Scientist: The target is a DUF6984 domain-containing protein from Mesorhizobium.

Target sequence: MAIVLPLETEVLNELRLELLKFLSDHSGLSVPAAVSFTKMDDGDMGSFEAVAVGHSLTTKARLISDFAYTDVDGMGVLVSAFSDGHVISAVDFWRYDFGPILSFPEAKDLEAR

Starting nanobody, numbered sequentially along the chain: QVQLQESGGGLVQPGGSLRLSCAASGFTLSRTFVSWVRQAPGEGREWVSGISPGRGFTDYADSVKGRFTIARDNVKNTLYLLMDSLKSDDTAVYYCAKYGSRFLVDDNGRGASWGQGTQVTVSS

Here is the predicted structure of the unmutated complex.
Amino acid sequence: MAIVLPLETEVLNELRLELLKFLSDHSGLSVPAAVSFTKMDDGDMGSFEAVAVGHSLTTKARLISDFAYTDVDGMGVLVSAFSDGHVISAVDFWRYDFGPILSFPEAKDLEAR
Amino acid sequence: QVQLQESGGGLVQPGGSLRLSCAASGFTLSRTFVSWVRQAPGEGREWVSGISPGRGFTDYADSVKGRFTIARDNVKNTLYLLMDSLKSDDTAVYYCAKYGSRFLVDDNGRGASWGQGTQVTVSS
Repeated sequence: MAIVLPLETEVLNELRLELLKFLSDHSGLSVPAAVSFTKMDDGDMGSFEAVAVGHSLTTKARLISDFAYTDVDGMGVLVSAFSDGHVISAVDFWRYDFGPILSFPEAKDLEAR
Repeated sequence: QVQLQESGGGLVQPGGSLRLSCAASGFTLSRTFVSWVRQAPGEGREWVSGISPGRGFTDYADSVKGRFTIARDNVKNTLYLLMDSLKSDDTAVYYCAKYGSRFLVDDNGRGASWGQGTQVTVSS
């Protein structure tokens, strides 16, 4: 049951944290105790960086998992997790038509790919 | 520097087949999500098929499922669309497109990149 956008930043960051927890658990990684989220300039496809307090953003992360969900208009969206080997540091969204996402996924909306 | 060049379009009878090619340069196809998108005269762009980075899972619009096959040749850095059982509704300019990923080293994150397109015409 994807959550329709737009949302206030605080609400969206709560959803990003829940997504990060789900993706981290799937990959056997922990979530840092304190994380800040930065929206990516990707045409509002939903990509974000997750930076642990006291860490620098890394530009080298490895793709570790792919999930997909169906947006509210029926368009597929790929959700890719990237890790530095210790934590997930970025989550990339690829809406298949490259338009802005219309909804943000919860764990139950995601299918592993 | 990023270039996508489509070819292989043409005139074909209903029920016929075509193979479209998209030669990519300036980036690695297997490291980004790549799509085929088509545009018929007087219509908006319609997503047709896509292939994911890495493992290369594929997906299709309902209108082409079972008739079209997307494939990627990582050695030639070329994307294909194999089109079977073509119908007049498939008449369109076909584009390959990618969106940059800022997390993969060979992509500069400059938004969507599109080829020039190749015309497919399905006519009796």

Colleague: All structures and binding outcomes here are predictions, with no measurements behind them.

Scientist: The first trial is S101G, in the binder's CDR3. How does it fare?

Colleague: The predicted effect is positive, so it becomes the incumbent, our running best. Ser101 hydrogen-bonds to target Asp92 and rests against Trp94, whereas glycine makes no lasting contact. The contacts don't explain the gain.

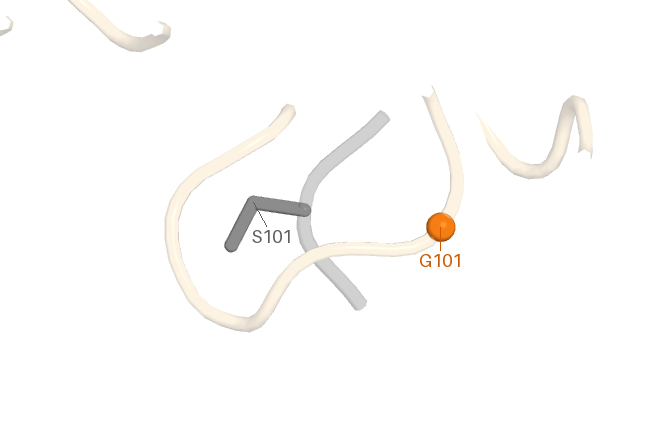
S101G, with the old binder overlaid on the new pose; old side chains are gray, new ones orange and target residues blue, though none is near enough to appear here. In every panel, a dashed line is a polar contact in that particular model; the text counts only contacts that most of the models share.

Scientist: What about adding S52N and F57Y in CDR2?

Colleague: That pair underperforms badly in silico. In the incumbent, Ser52 grazes target Leu78 and Phe57 leans on target Arg113. The variant has no reliable placement, and neither mutation can be blamed separately.

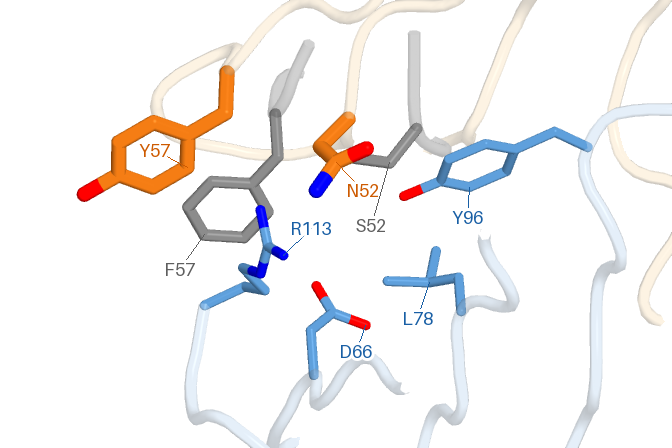
S52N and F57Y, with target Asp66, Leu78, Tyr96 and Arg113.

Scientist: And S35T in CDR1 with D59L in CDR2?

Colleague: The calculation strongly disfavors them. Ser35 hydrogen-bonds to the backbone of target Tyr96 and touches Phe98, while binder Asp59 both bonds to and lies against that tyrosine. Disturbing these polar contacts could be costly, but the new arrangement is too uncertain to tell.

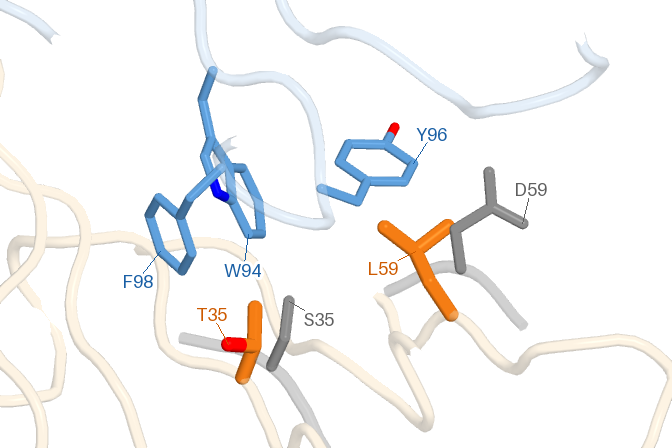
S35T and D59L, with target Trp94, Tyr96 and Phe98.

Scientist: What does Y99F do in CDR3?

Colleague: It has a large negative predicted effect. The ring still meets target Asp42, Met45 and Phe98, but the hydrogen bonds to the backbone of Asp42 and Gly43 disappear. The missing hydroxyl probably matters in this pose, outweighing a new bond from binder Trp47 to the backbone of target Tyr96.

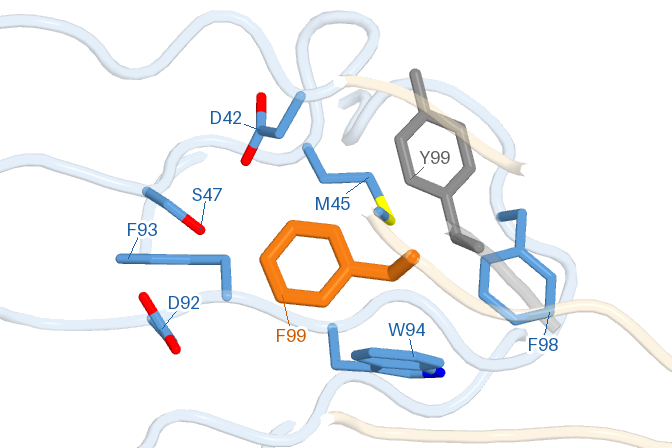
Y99F, with target residues including Asp42, Met45 and Phe98.

Scientist: How does F57I compare?

Colleague: It underperforms in silico, so Phe57 stays. Isoleucine reaches target Asp66 and Leu78 as well as Arg113. Binder Ser52 gains contact with target Trp94, and binder Asp59 forms a salt bridge with target Arg113, but binder Phe33 loses target Tyr96. Added contacts don't guarantee a better prediction.

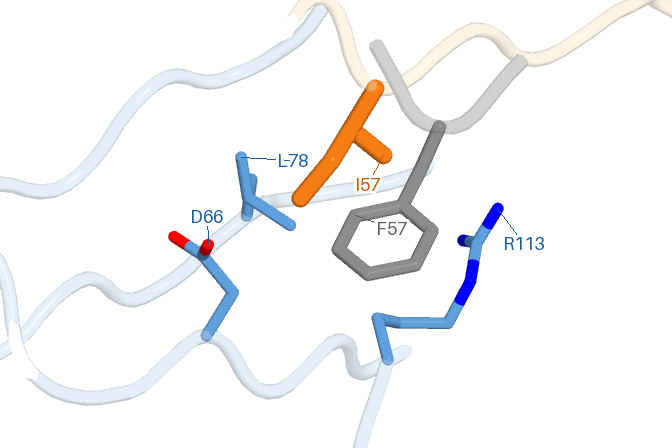
F57I, with target Asp66, Leu78 and Arg113.

Scientist: What happens with F33Y in CDR1?

Colleague: The calculation favors it, and it joins Gly101 in the incumbent. Phe33 sits against target Leu78, Trp94, Tyr96 and Phe98; tyrosine keeps Trp94 and both touches and hydrogen-bonds to Asp92. The pose shifts, bringing binder Ala112 against target Phe98 and breaking binder Tyr99's bonds to the target backbone. Pairing a hydroxyl with the carboxylate plausibly repays those losses.

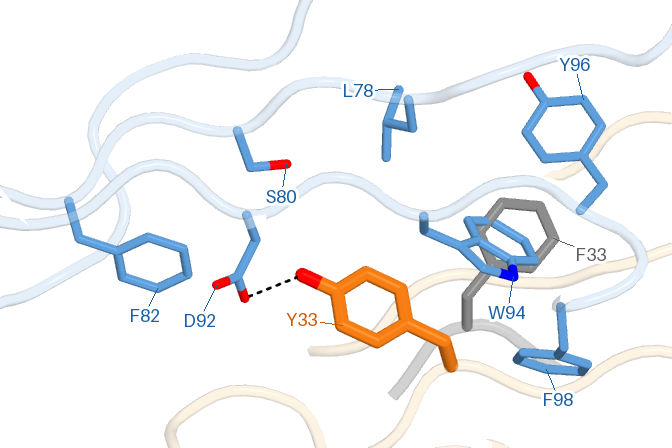
F33Y, with target residues including Asp92, Trp94, Tyr96 and Phe98.

Scientist: And G109Y in CDR3?

Colleague: The predicted effect is about neutral, and Gly109 remains. Either residue only brushes target Asp41, so the added ring seems to find little to engage.

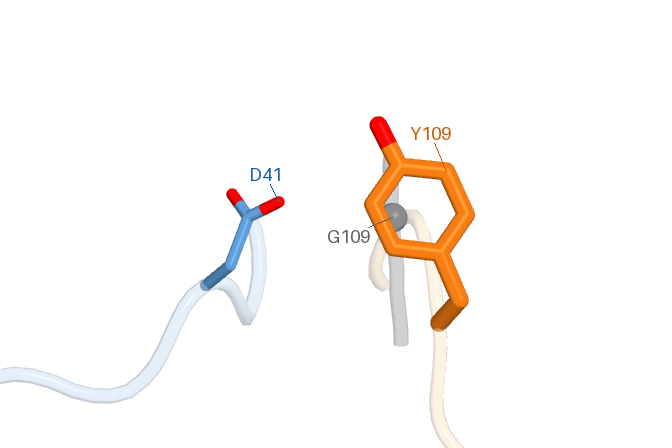
G109Y, with target Asp41.

Scientist: The next trial is G101S, which brings serine back.

Colleague: This outperforms the incumbent in silico and is carried forward. Glycine scarcely reaches target Asp92, while serine hydrogen-bonds to it. Binder Phe103 gains target Met40 and Glu49, though binder Arg102 and Ala112 lose target Ala90 and Phe98, respectively. The preference at 101 has reversed since Tyr33 arrived, perhaps because the shifted pose lets both hydroxyls engage the aspartate well.

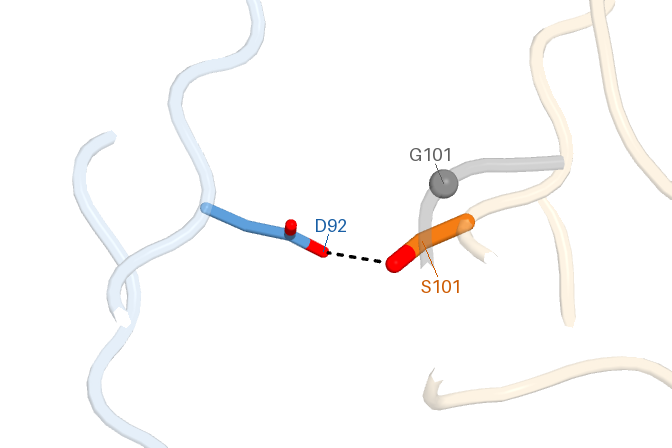
G101S, with target Asp92.

Scientist: What does Y33Q give?

Colleague: A negative predicted effect. Glutamine preserves both the hydrogen bond to target Asp92 and the contact with Trp94, and binder Phe103 now touches that aspartate too. The contacts offer no clear cause, though a rigid aromatic ring may fit beside tryptophan better than a flexible amide.

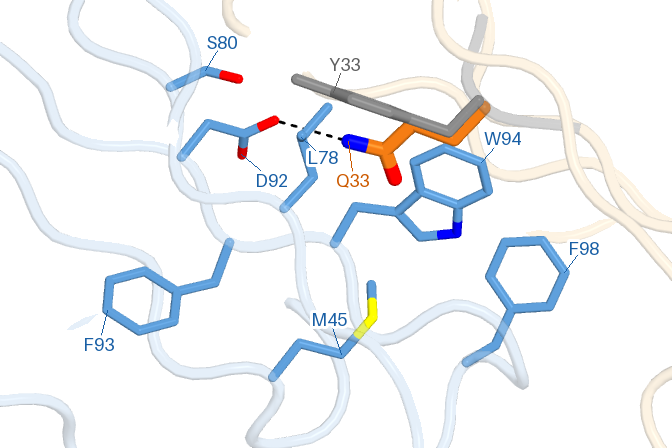
Y33Q, with target residues including Asp92 and Trp94.

Scientist: Suppose Y33F comes together with S35Y.

Colleague: The combination is heavily disfavored by the calculation, with no dependable binding geometry. It removes the Tyr33 hydroxyl that bonds to target Asp92 and puts a large ring where Ser35 meets target Tyr96 and Phe98. Either change could contribute.

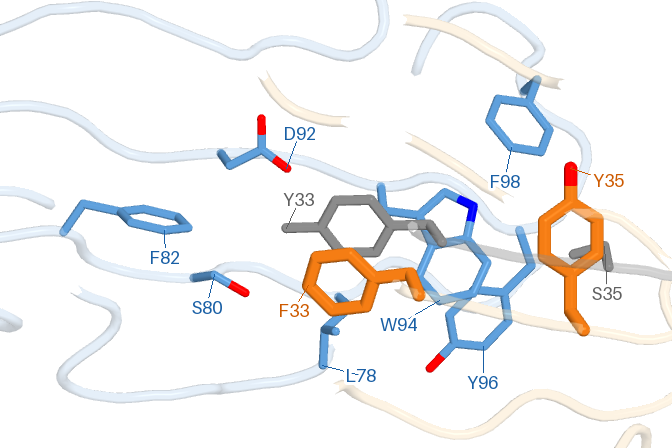
Y33F and S35Y, with target residues including Asp92, Trp94, Tyr96 and Phe98.

Scientist: And S35H alone?

Colleague: It underperforms by a wide margin in silico, and the binder cannot be placed with confidence. Here position 35 is isolated. Serine's small hydroxyl reaches the backbone of target Tyr96 beside Phe98, a spot that may have no room for anything larger.

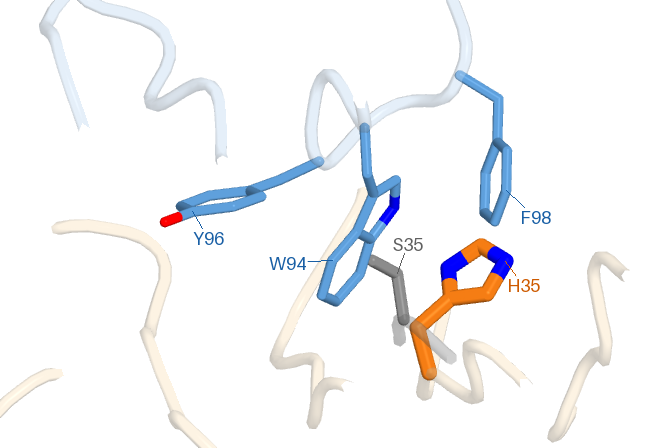
S35H, with target Trp94, Tyr96 and Phe98.

Scientist: How about F57Y by itself?

Colleague: The calculation is essentially indifferent, so the incumbent stands. Both rings lie against target Leu78 and Arg113, and tyrosine's extra hydrogen bond to Arg113 brings no evident benefit. That casts suspicion on S52N in the earlier pair, although the binder has since changed elsewhere.

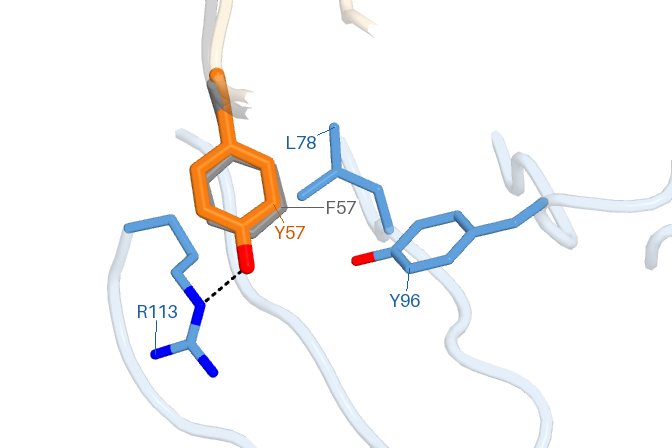
F57Y, with target Leu78, Tyr96 and Arg113.

Scientist: What comes of R55N with F57Q, both in CDR2?

Colleague: Their predicted effect is strongly negative. Arg55 skims target Ile64, Ser65, Asp66 and Arg113, while binder Phe57 covers target Leu78 and Arg113. Losing a positive charge near the aspartate or nonpolar cover over the leucine might hurt, but there is no trustworthy new pose to distinguish them.

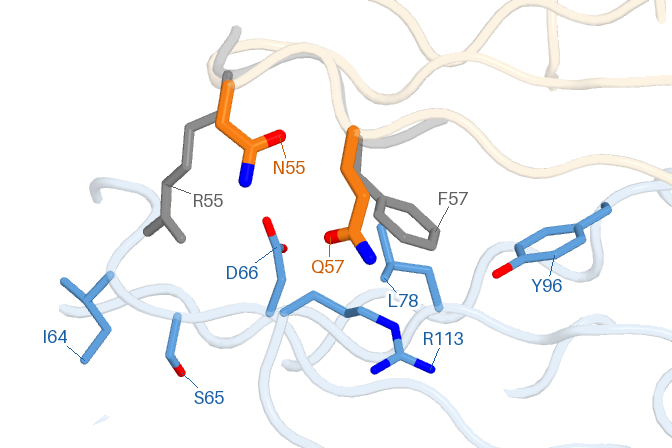
R55N and F57Q overlaid on the earlier pose, with target residues including Asp66, Leu78 and Arg113.

Scientist: Next, F57I is paired with F103V in CDR3.

Colleague: Together they outperform in silico, and both enter the incumbent. Ile57 keeps target Leu78 and Arg113 and adds Asp66. Val103 retains target Met40, Phe82 and Ala90 while giving up Glu49. Binder Tyr33 and Arg55 settle against target Asp92 and Leu63, respectively, and binder Thr58 gains a backbone hydrogen bond to target Arg113.

Smaller hydrophobic side chains may let the loops seat more closely. Still, F57I alone is disfavored in an earlier background and F103V has no separate trial, so the credit belongs to the pair.

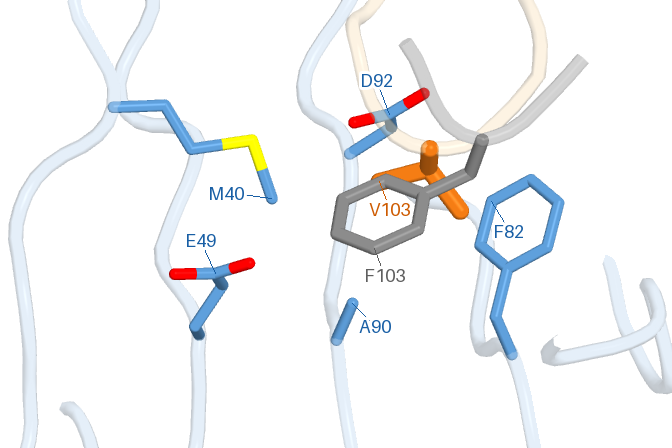
F103V, with target Met40, Glu49, Phe82, Ala90 and Asp92.

Scientist: What about R102Y, next door in CDR3?

Colleague: It is sharply disfavored by the calculation, and no convincing complex emerges. Arg102 lies along target Met40 and forms a salt bridge with Glu49. Tyrosine offers nonpolar surface but no positive charge, which may explain the drop.

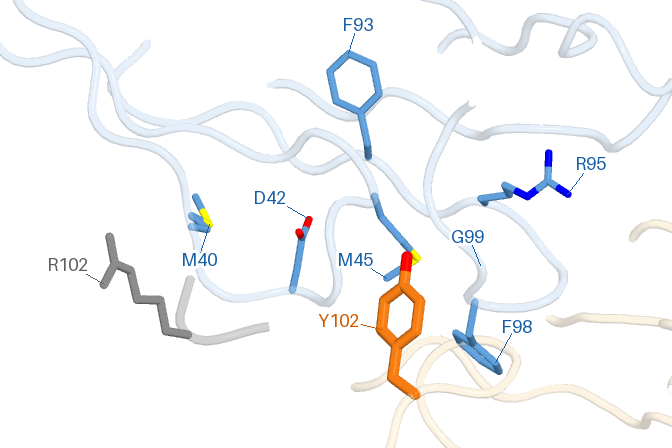
R102Y overlaid on the earlier pose, with target residues including Met40, Asp42 and Met45.

Scientist: How does Y99V turn out?

Colleague: Valine underperforms in silico. It keeps target Met45 and Phe98 but loses tyrosine's contact with Asp42. Binder Val103 also loses target Met40, while binder Ala112 gains target Phe98. Tyr99 already lacks its earlier hydrogen bonds here, suggesting that its reach matters too.

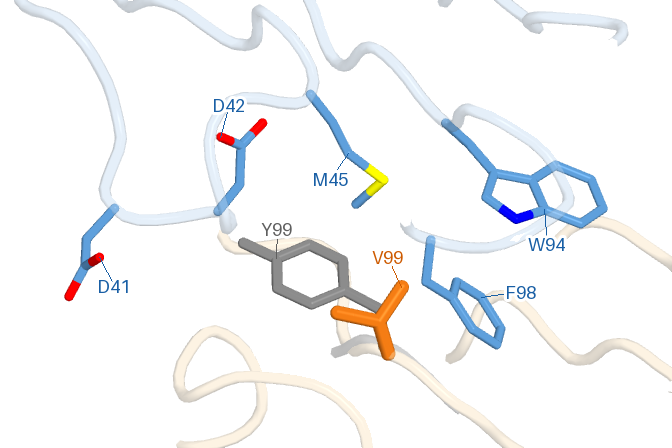
Y99V, with target residues including Asp42, Met45 and Phe98.

Scientist: And Y33F with S101T?

Colleague: The predicted effect is large and negative. Phe33 still touches target Trp94 but lets go of Asp92. Binder Thr101 keeps serine's hydrogen bond to that aspartate and presses against it, and binder Tyr99 regains a bond to the backbone of target Asp42. The lost hydroxyl at 33 is a plausible cause, though threonine's extra methyl could contribute.

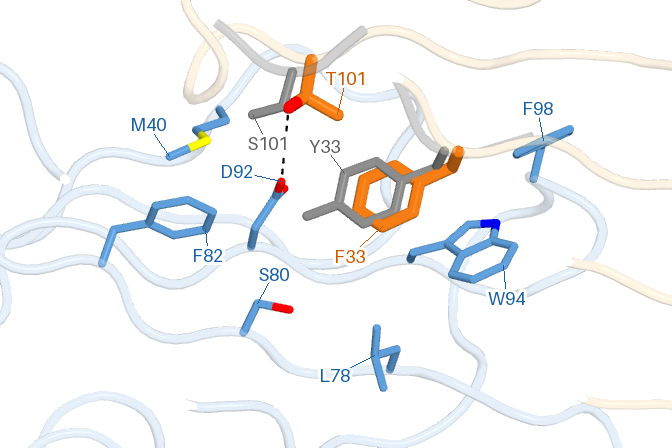
Y33F and S101T, with target residues including Asp92 and Trp94.

Scientist: What if S101T accompanies R102P?

Colleague: The calculation strongly disfavors that variant, leaving its placement unresolved. In the incumbent, Ser101 bonds to target Asp92, and binder Arg102 engages target Met40 and Glu49. Proline removes the charge and restricts the backbone, potentially disturbing both positions, but its effect cannot be separated from threonine's.

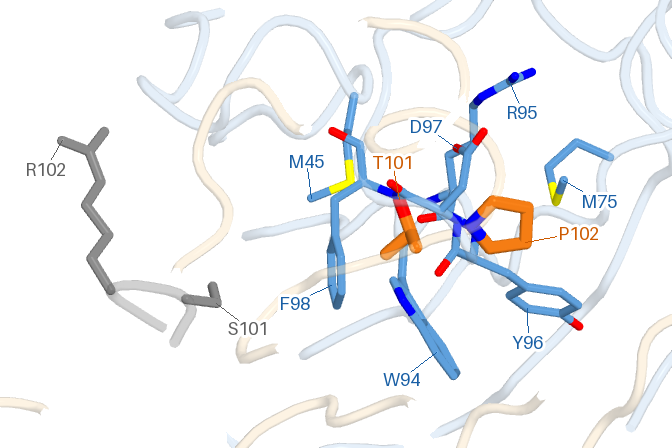
S101T and R102P overlaid on the earlier pose, with target residues including Trp94, Tyr96 and Phe98.

Scientist: Which design ranks highest overall?

Colleague: The incumbent carrying F33Y, F57I and F103V, with serine again at 101. It far outperforms the start in silico, and its interface is predicted with confidence.

Its sequence is: QVQLQESGGGLVQPGGSLRLSCAASGFTLSRTYVSWVRQAPGEGREWVSGISPGRGITDYADSVKGRFTIARDNVKNTLYLLMDSLKSDDTAVYYCAKYGSRVLVDDNGRGASWGQGTQVTVSS

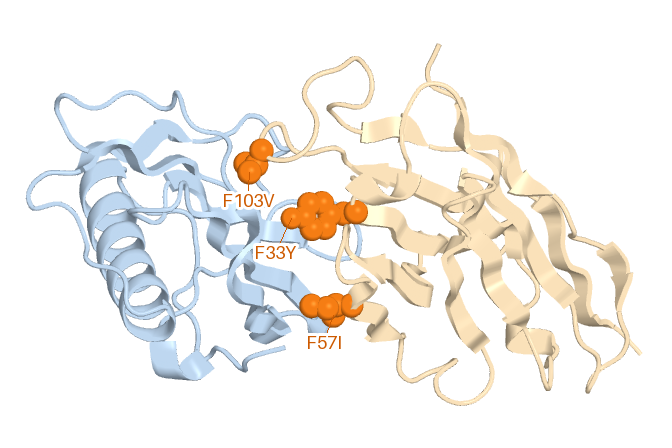
The whole final complex, with the target pale blue, the binder pale orange and side chains that differ from the start as orange spheres.

Scientist: So what does this target want from a binder?

Colleague: The predictions favor hydrogen-bond donors around target Asp92: tyrosine at binder position 33, whose ring also meets target Trp94, and, once that tyrosine is present, serine at 101. They favor a small serine at 35 against the backbone of target Tyr96, tyrosine at 99 spanning target Asp42, Met45 and Phe98, and a positive arginine at 102 beside target Glu49.

Branched hydrophobic residues are favored as a pair, with Ile57 against target Leu78 and Arg113, and Val103 against target Met40, Phe82 and Ala90. The modelled interface also draws on the binder's framework Trp47 against target Met75, Tyr96 and Asp97, and on salt bridges from binder Arg55 and Asp59 to target Asp66 and Arg113, respectively, though no trial isolates these.

The predictions argue against bulk at 35, replacing either Tyr33 or Tyr99, and giving up Arg102. An extra ring at 109 or hydroxyl at 57 brings no clear gain, and each choice is best judged alongside the residues already in place.